# Fitting a nanobody to a bacterial DUF2442 protein

How does a binder cover a surface that is both greasy and charged? This site on a bacterial DUF2442 domain-containing protein consists mostly of β-strands, where leucine, isoleucine and alanine lie among lysines and acidic residues. Burying nonpolar atoms is favorable, but stripping water from a charge has a cost.

All structures and outcomes here come from computation, not measurement.

Target sequence: MFYPRIKDVKPLKDYTLIVAFDNGQIKKYDMRPLIAMPPFDILKDPLLFSMARVEAGGYGISWSDELDLSEYELWEHGELIANADAPPEG

Starting nanobody (VHH): QVQLQESGGGLVQPGGSLRLSCAASGFKFNVYDESWVRQAPGEGREWVSDIDDDGTNKYYADSVKGRFTIARDNVKNTLYLLMDSLKSDDTAVYYCARYLTFESSGIEVVYWGQGTQVTVSS

Predicted structure:
């Protein structure tokens, strides 16, 4: 297993996704390049963007049946920002 | 690795003012919600103030409203607490905390600073 599964997602109002992976890593992913172009441009609507959810099994994040991102994309192009399993004193 | 460093504490007379700073290193600052929490001798930790990730919403405990101001500078990766009209019961170690929460899973990541002593004494 090279790509961790997605455990949770938090969409922020600046079109950033905060993605928690099952290995404890938390990454941010910038959606702004994708929402500039079809098919993701509908996500410029902040209410729709805020509805991001983790697909069953953690293989991706979706907004609709037709609009999703894979765990591969989020893992490979996300920026590490935290580790939920890190020791408390760092 | 995230590290938080408070500064600006010290000894001050009642009615005085202090500015606390909390500098962060490591992961980027602008995705975290942030808090100030204090602990007086022999007591548990008491929440003081919160600020959300972009600084739009600020919240204060009743005991400090009108006297303390929370602020953040996301470019400098620094959290502030401006304390005015200090009283003896404000004496405590003040900690900054930086956190992310995920509603669906209940995952919470919290980083704590080491604390800075504030003493209000005549």
């Amino acid at each position: 297993m090279f790509y961790p599964r997605i455990k949770d997602v938090k969409p922020l109002k600046d079109y950033t996704l905060i993605v928690a992976f099952d290995n404890g890593q938390i990454k941010k992913y910038d959606m702004r390049p994708l929402i500039a172009m079809p098919p993701f441009d509908i996500l410029k609507d902040p209410l729709l963007f805020s509805m991001a959810r983790v697909e069953a099994g953690g293989y991706g994040i979706s907004w609709s049946d037709e609009l999703d991102l894979s765990e591969y994309e989020l893992w490979e192009h996300g920026e590490l920002i935290a580790n939920a399993d890190a020791p408390p004193e760092g | 690795q995230v590290q938080l460093q408070e500064s600006g504490g010290g000894l001050v007379q009642p009615g005085g003012s202090l500015r606390l700073s909390c500098a962060a290193s490591g992961f980027k600052f602008n995705v975290y919600d942030e808090s100030w929490v204090r602990q007086a001798p022999g007591e548990g930790r008491e929440w003081v103030s919160d600020i959300d990730d972009d600084g739009t919403n600020k919240y204060y405990a009743d005991s400090v409203k009108g006297r303390f101001t929370i602020a953040r500078d996301n470019v400098k990766n620094t959290l502030y607490l401006l304390m005015d009209s200090l009283k003896s019961d404000d004496t405590a170690v003040y900690y900054c905390a930086r956190y992310l929460t995920f509603e669906s899973s209940g995952i919470e990541v919290v980083y704590w600073g080491q604390g800075t002593q504030v003493t209000v004494s005549s």

Numbering is sequential along each chain and follows no antibody scheme. At the start, the binder's CDR3 loop lies along target K7 to K10 and over I18 and I26. CDR1 reaches target L12, I18 and E79 to A82, while CDR2 meets target K13. Each mutant is made from the running best and compared with it. Edited residues always belong to the binder.

## K28->Y, D54->Q and S105->M

Binder K28 in CDR1 forms a salt bridge with target E79, close to the like charge of the target's own K28. D54 in CDR2 pairs with target K13, and S105 in CDR3 hydrogen-bonds to target D8.

The mutant underperforms the starting design in silico. It has no reliable modelled pose, so its contacts are unknown. Losing polar partners may matter, but no single edit can be blamed.

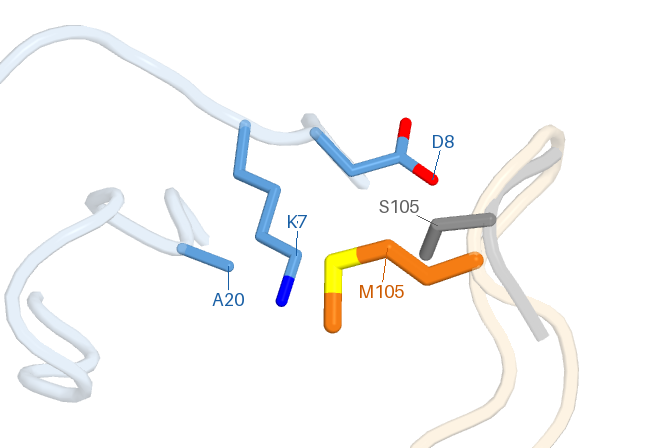
S105->M beside target K7, D8 and A20, with the old side chain gray, the new one orange and target residues blue. In every panel, a dashed line is a polar contact in that particular model; the discussion ignores those that don't recur across predictions.

## Y32->W, E103->P and S105->T

Y32 in CDR1 hydrogen-bonds to the backbone of target I81. In CDR3, E103 grazes target D8, which S105 holds through both backbone and side chain.

The combination is predicted to be helpful and becomes the running best. W32 rests on target A82, P103 lies against target V9 and K10, and T105 keeps the bonds to D8 while reaching target K7. Elsewhere, binder D33 gains a salt bridge to target K10, S104 a backbone bond to target D8, and F29 contact with target I81, although binder F27 and I107 lose packing. Proline may stiffen the loop while removing an acid near D8, but the edits share the credit.

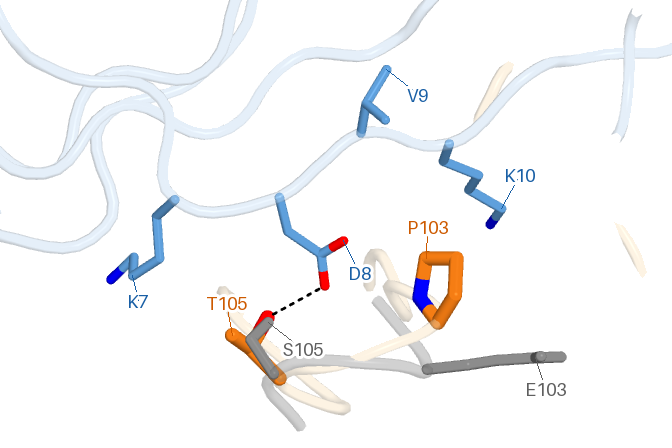
S105->T and E103->P along target K7, D8, V9 and K10.

## D33->Y, T56->Y and T101->Y

D33 in CDR1 pairs with target K10, whose other partners include the backbone of T101 in CDR3. T56 in CDR2 only brushes target K13.

In silico, this mutant underperforms by a wide margin. Y101 keeps the backbone bond, but Y33 hardly reaches K10, Y56 finds no lasting partner, and binder V109 leaves target I26. The lost salt bridge is a plausible cause, though it is not isolated.

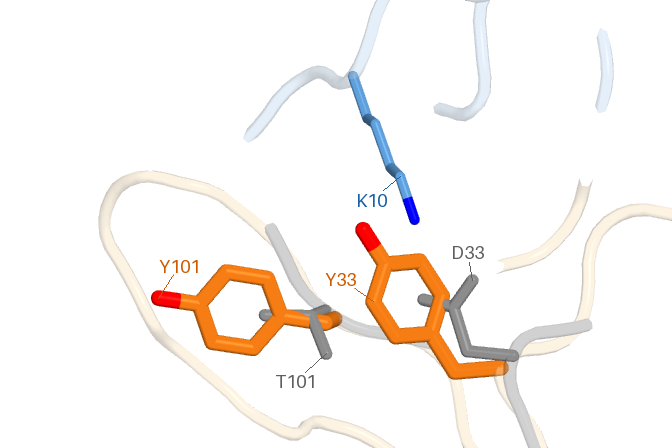
T101->Y and D33->Y around target K10.

## T101->L

This edit changes only T101, whose backbone hydrogen-bonds to target K10.

The mutant outperforms the running best in silico and replaces it. L101 makes the same bond, which needs no particular side chain. The contacts do not explain the gain.

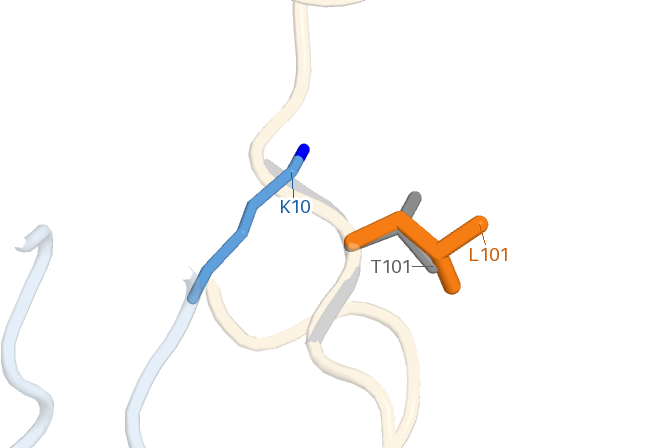
T101->L next to target K10.

## D33->Y, S104->R and T105->K

D33 supplies the salt bridge to target K10. In CDR3, S104 and T105 hydrogen-bond to target D8, and T105 also leans on target K7.

These edits are predicted to be very harmful, and no dependable pose emerges. Removing an acid while adding positive charges plausibly sets the binder against the target's lysines, despite the nearby D8.

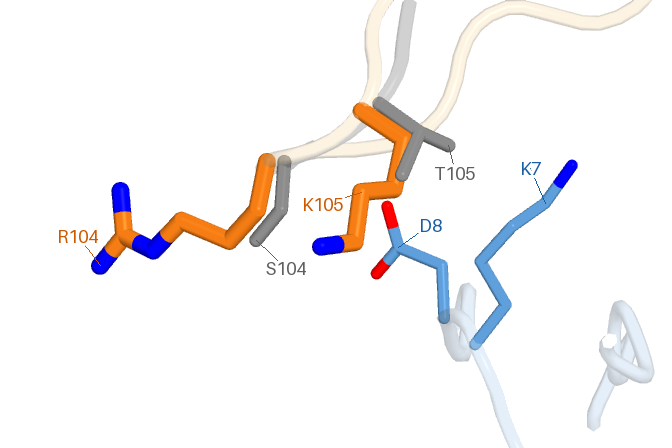
T105->K and S104->R near target K7 and D8.

## L101->E, F102->M and S104->K

The backbones of L101 and S104 bond to target K10 and D8, respectively. Between them, F102 spreads across target D8 to K10, I18 to A20, and I26.

The result underperforms in silico. The backbone bonds survive and K104 lies against D8, but M102 no longer reaches target V19, A20 or I26. Binder V109 also loses I26. A flexible methionine probably fills this patch less well than a broad ring, although the other edits may contribute.

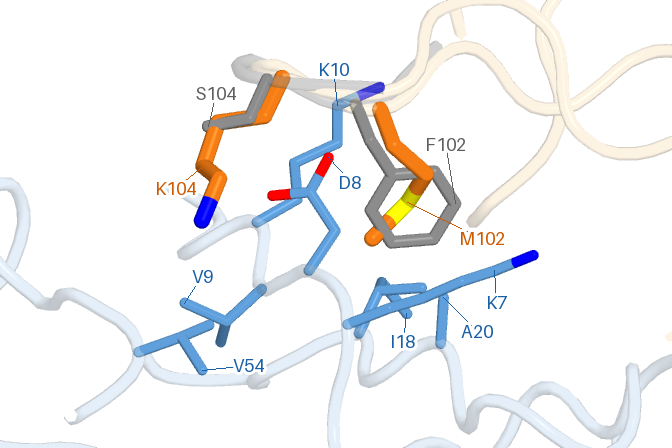
F102->M and S104->K with target K7 to K10, I18 and A20.

## T56->V

In the current running best, T56 in CDR2 hydrogen-bonds to target K13.

The edit is predicted to be harmless, with no clear gain, and is not kept. Valine has a methyl in place of the hydroxyl and only skims K13. The bond apparently adds little, perhaps because water can replace it.

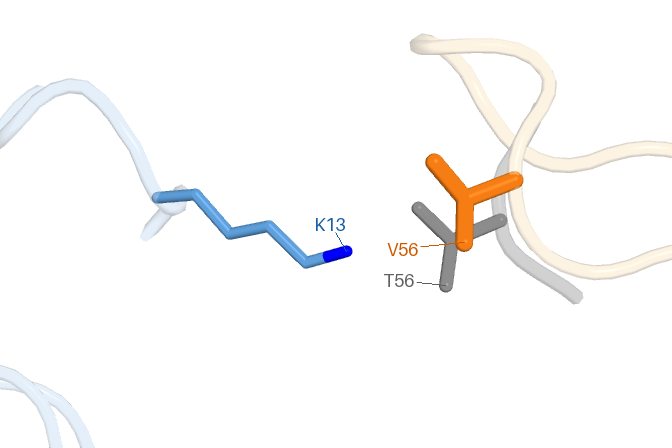
T56->V beside target K13.

## D33->G, T56->L and S104->A

D33 pairs with target K10, T56 bonds to target K13, and the backbone of S104 bonds to target D8.

This mutant underperforms severely in silico and cannot be placed with confidence. Since position 56 tolerates losing its hydroxyl and alanine can still make backbone bonds, suspicion falls on D33->G. That remains an inference.

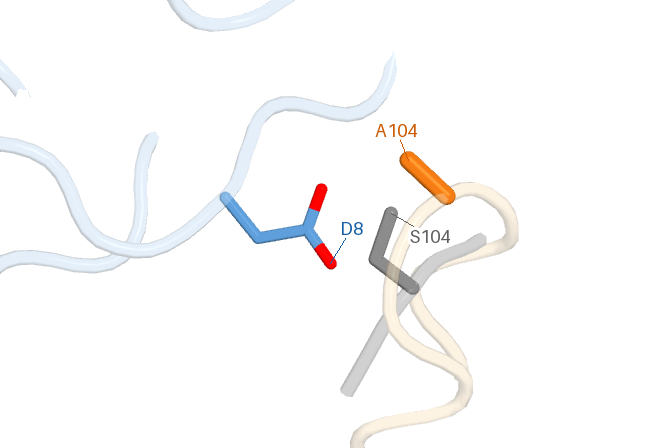
S104->A beside target D8.

## P103->W

P103 in CDR3 now sits against target D8, V9 and K10.

Tryptophan here is predicted to be harmful. It makes only glancing contact with D8, binder L101 and S104 lose their backbone bonds, and L100 leaves target I26. New packing of binder W32 on target A82 and I107 on target K7 does not compensate. Proline's restricted backbone probably helps align the loop with the strand.

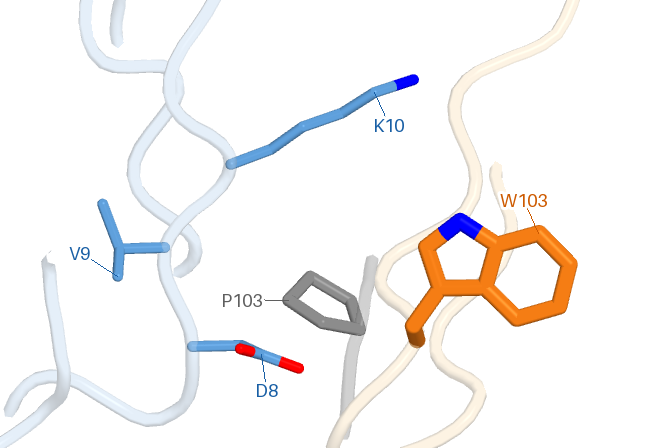
P103->W with target D8, V9 and K10.

## D53->R

D53 in CDR2 lies at the edge of the interface, scarcely touching target L12.

In silico, the mutant underperforms. The arginine does settle against L12, and binder I107 and V109 gain contacts, but P103 loses target V9 and K10, and L100 loses target I26. A positive charge near target K10 and K13 may disturb how CDR3 sits.

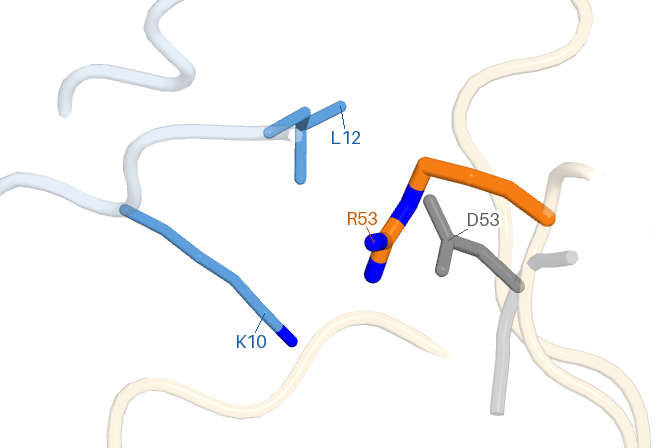
D53->R near target K10 and L12.

## F29->W

F29 in CDR1 rests on target K28, E79 and I81.

The prediction is that this edit is harmless but no improvement, so phenylalanine stays. W29 covers the same residues and adds a hydrogen bond to E79. Either ring seems adequate, and the new bond may only repay the cost of displacing water.

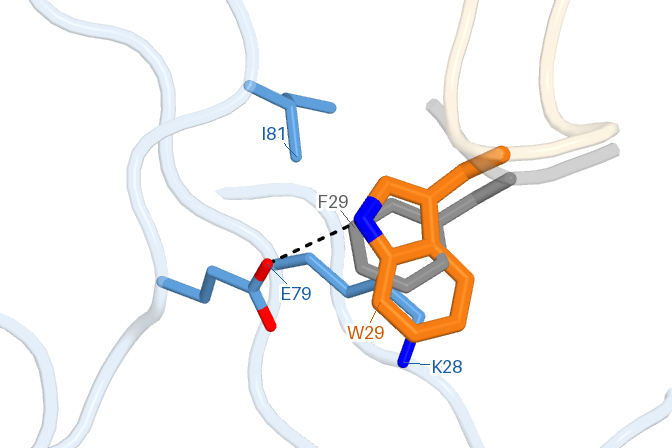
F29->W against target K28, E79 and I81.

## E108->V

E108 in CDR3 forms a salt bridge with target K7.

This single edit is predicted to be very harmful. The binder shifts, bringing V108 onto target I26 and A84, while P103 loses target V9 and K10 and T105 loses K7. The charge pair probably holds the loop in position, a job that new nonpolar contact cannot do.

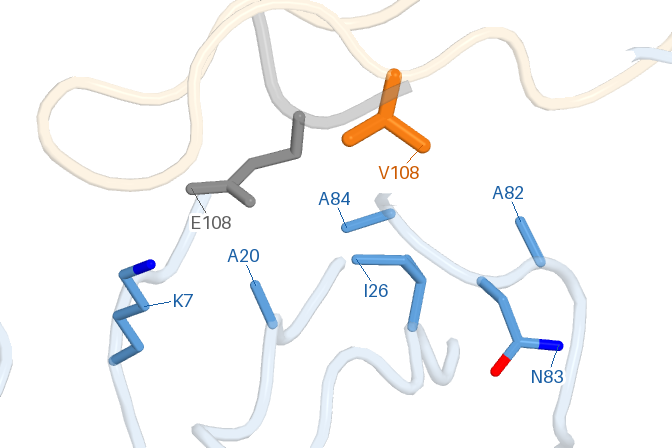
E108->V with target K7, A20, I26 and A82 to A84.

## F102->L, T105->R and E108->T

Within CDR3, F102 covers the patch around target I18, T105 engages target K7 and D8, and E108 pairs with K7.

The mutant falls far short of the running best in silico, without a trustworthy pose. Losing the E108 charge could suffice, judging by E108->V, but the missing ring and an arginine near K7 may add to the damage.

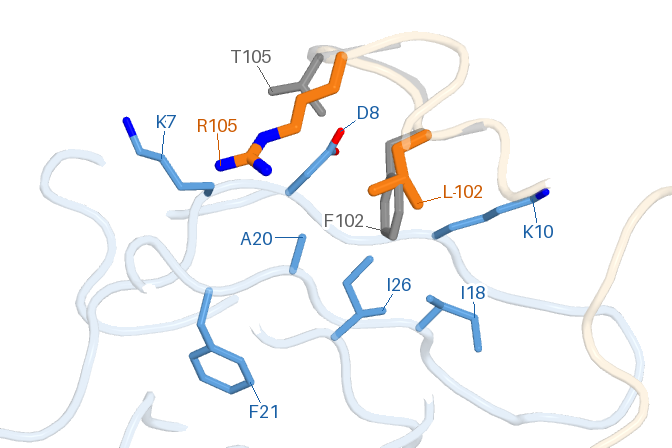
F102->L and T105->R with target K7, D8, K10, I18, A20 and I26.

## S104->R

S104, whose backbone bonds to target D8, is now edited alone.

Arginine is predicted to be harmful. It merely brushes target D8 and the target's R53, and the backbone bond disappears. Binder P103 and L100 lose packing as I107 and V109 gain some. The loop seems to rearrange around arginine. The earlier lysine keeps the bond, so charge alone is unlikely to explain this.

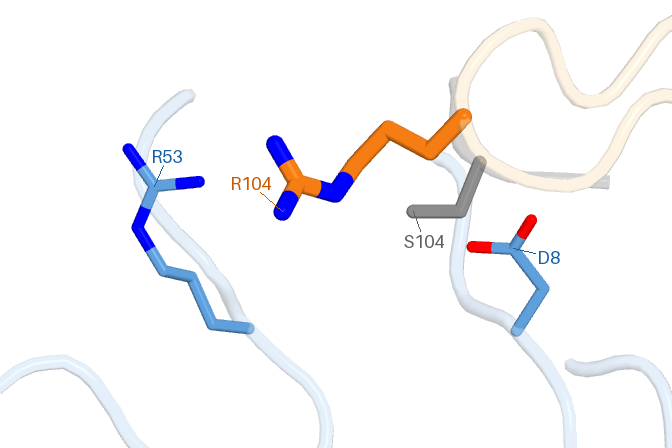
S104->R near target D8 and R53.

## D53->Y

The running best still has D53 in CDR2, in marginal contact with target L12.

This mutant outperforms it in silico and is carried forward. Y53 lies on L12 and hydrogen-bonds to the backbone of target K13, while binder W32 regains target A82. Arginine also reaches L12, so packing alone is not the explanation. Tyrosine probably benefits from combining it with a hydrogen bond and no positive charge.

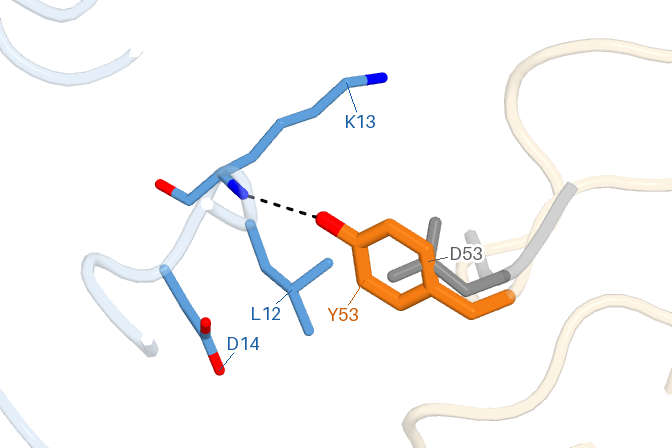
D53->Y beside target L12, K13 and D14.

## V31->W, N57->Q and E108->Y

V31 in CDR1 fits against target L12 and I18, N57 in CDR2 grazes target K13, and E108 pairs with target K7.

Together the edits are predicted to be strongly harmful. The pose moves, W31 lands on target K28 and I81, and binder F29 loses those same partners. Neither Q57 nor Y108 holds a stable contact, and F102 loses target V19, although S104 gains a bond to target D8. Both crowding by tryptophan and the missing salt bridge are plausible causes.

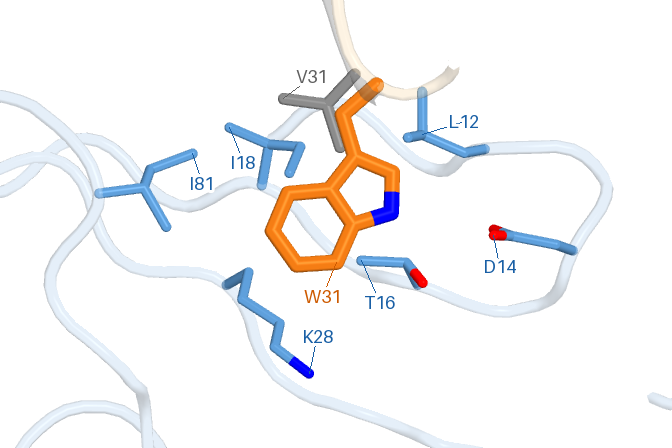
V31->W among target L12, I18, K28 and I81.

## K28->H, D54->Q and F102->I

Binder K28 now only skims target L80. D54 still pairs with target K13, and F102 spans the strands around target V9 and I18.

The mutant underperforms heavily in silico, and its pose is too uncertain to interpret. Losing the aromatic ring, the salt bridge or both probably matters more than the peripheral edit.

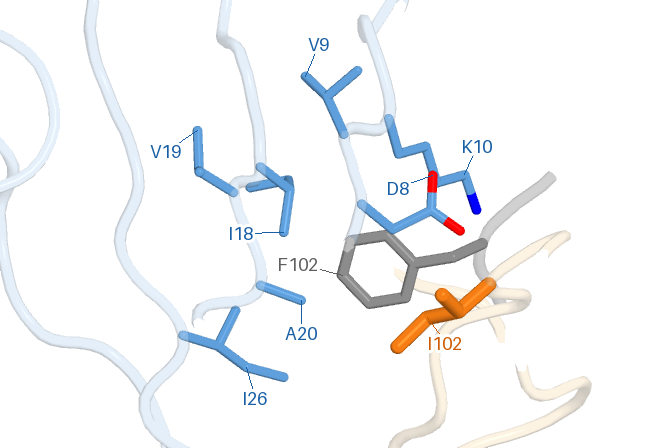
F102->I with target D8 to K10, I18 to A20, and I26.

## The resulting design

The overall best carries Y32->W, D53->Y, T101->L, E103->P and S105->T. It far outperforms the starting design in silico, and its interface is predicted with confidence.

Final sequence: QVQLQESGGGLVQPGGSLRLSCAASGFKFNVWDESWVRQAPGEGREWVSDIDYDGTNKYYADSVKGRFTIARDNVKNTLYLLMDSLKSDDTAVYYCARYLLFPSTGIEVVYWGQGTQVTVSS

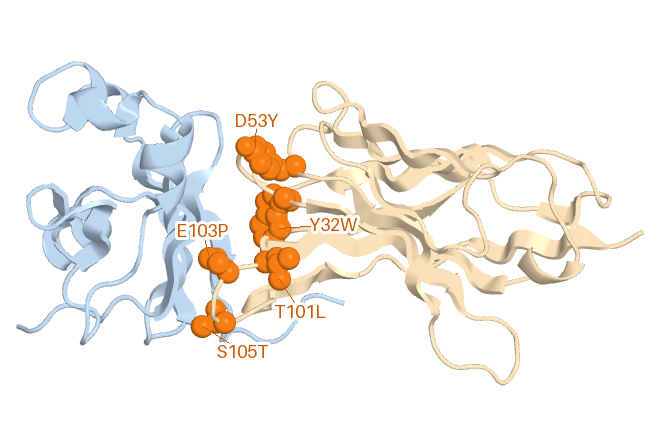
The whole final complex, with the target pale blue, the binder pale orange and side chains that differ from the start as orange spheres.

## What this target wants from a binder

The predictions favor a CDR3 that follows target K7 to K10, making backbone hydrogen bonds from binder positions 101, 104 and 105. The preferred loop has leucine at 101, phenylalanine across the nonpolar patch at 102, proline at 103, and small polar residues at 104 and 105. Every mutant lacking F102 fares worse, though each carries other edits.

They also favor acids facing the target's lysines: binder E108 for K7, D33 for K10 and D54 for K13. Only E108 is tested alone, so its case is the firmest.

Around this core, the models favor tyrosine at binder position 53 against target L12 and K13. The best design has a compact valine at 31 and tryptophan at 32. Position 29 accepts phenylalanine or tryptophan, and 56 accepts threonine or valine.

The predictions argue against removing the paired acids, placing arginine at 53 or 104, or replacing P103 with a bulky ring. In these models, extra contact elsewhere does not repay pulling CDR3 away from its strand.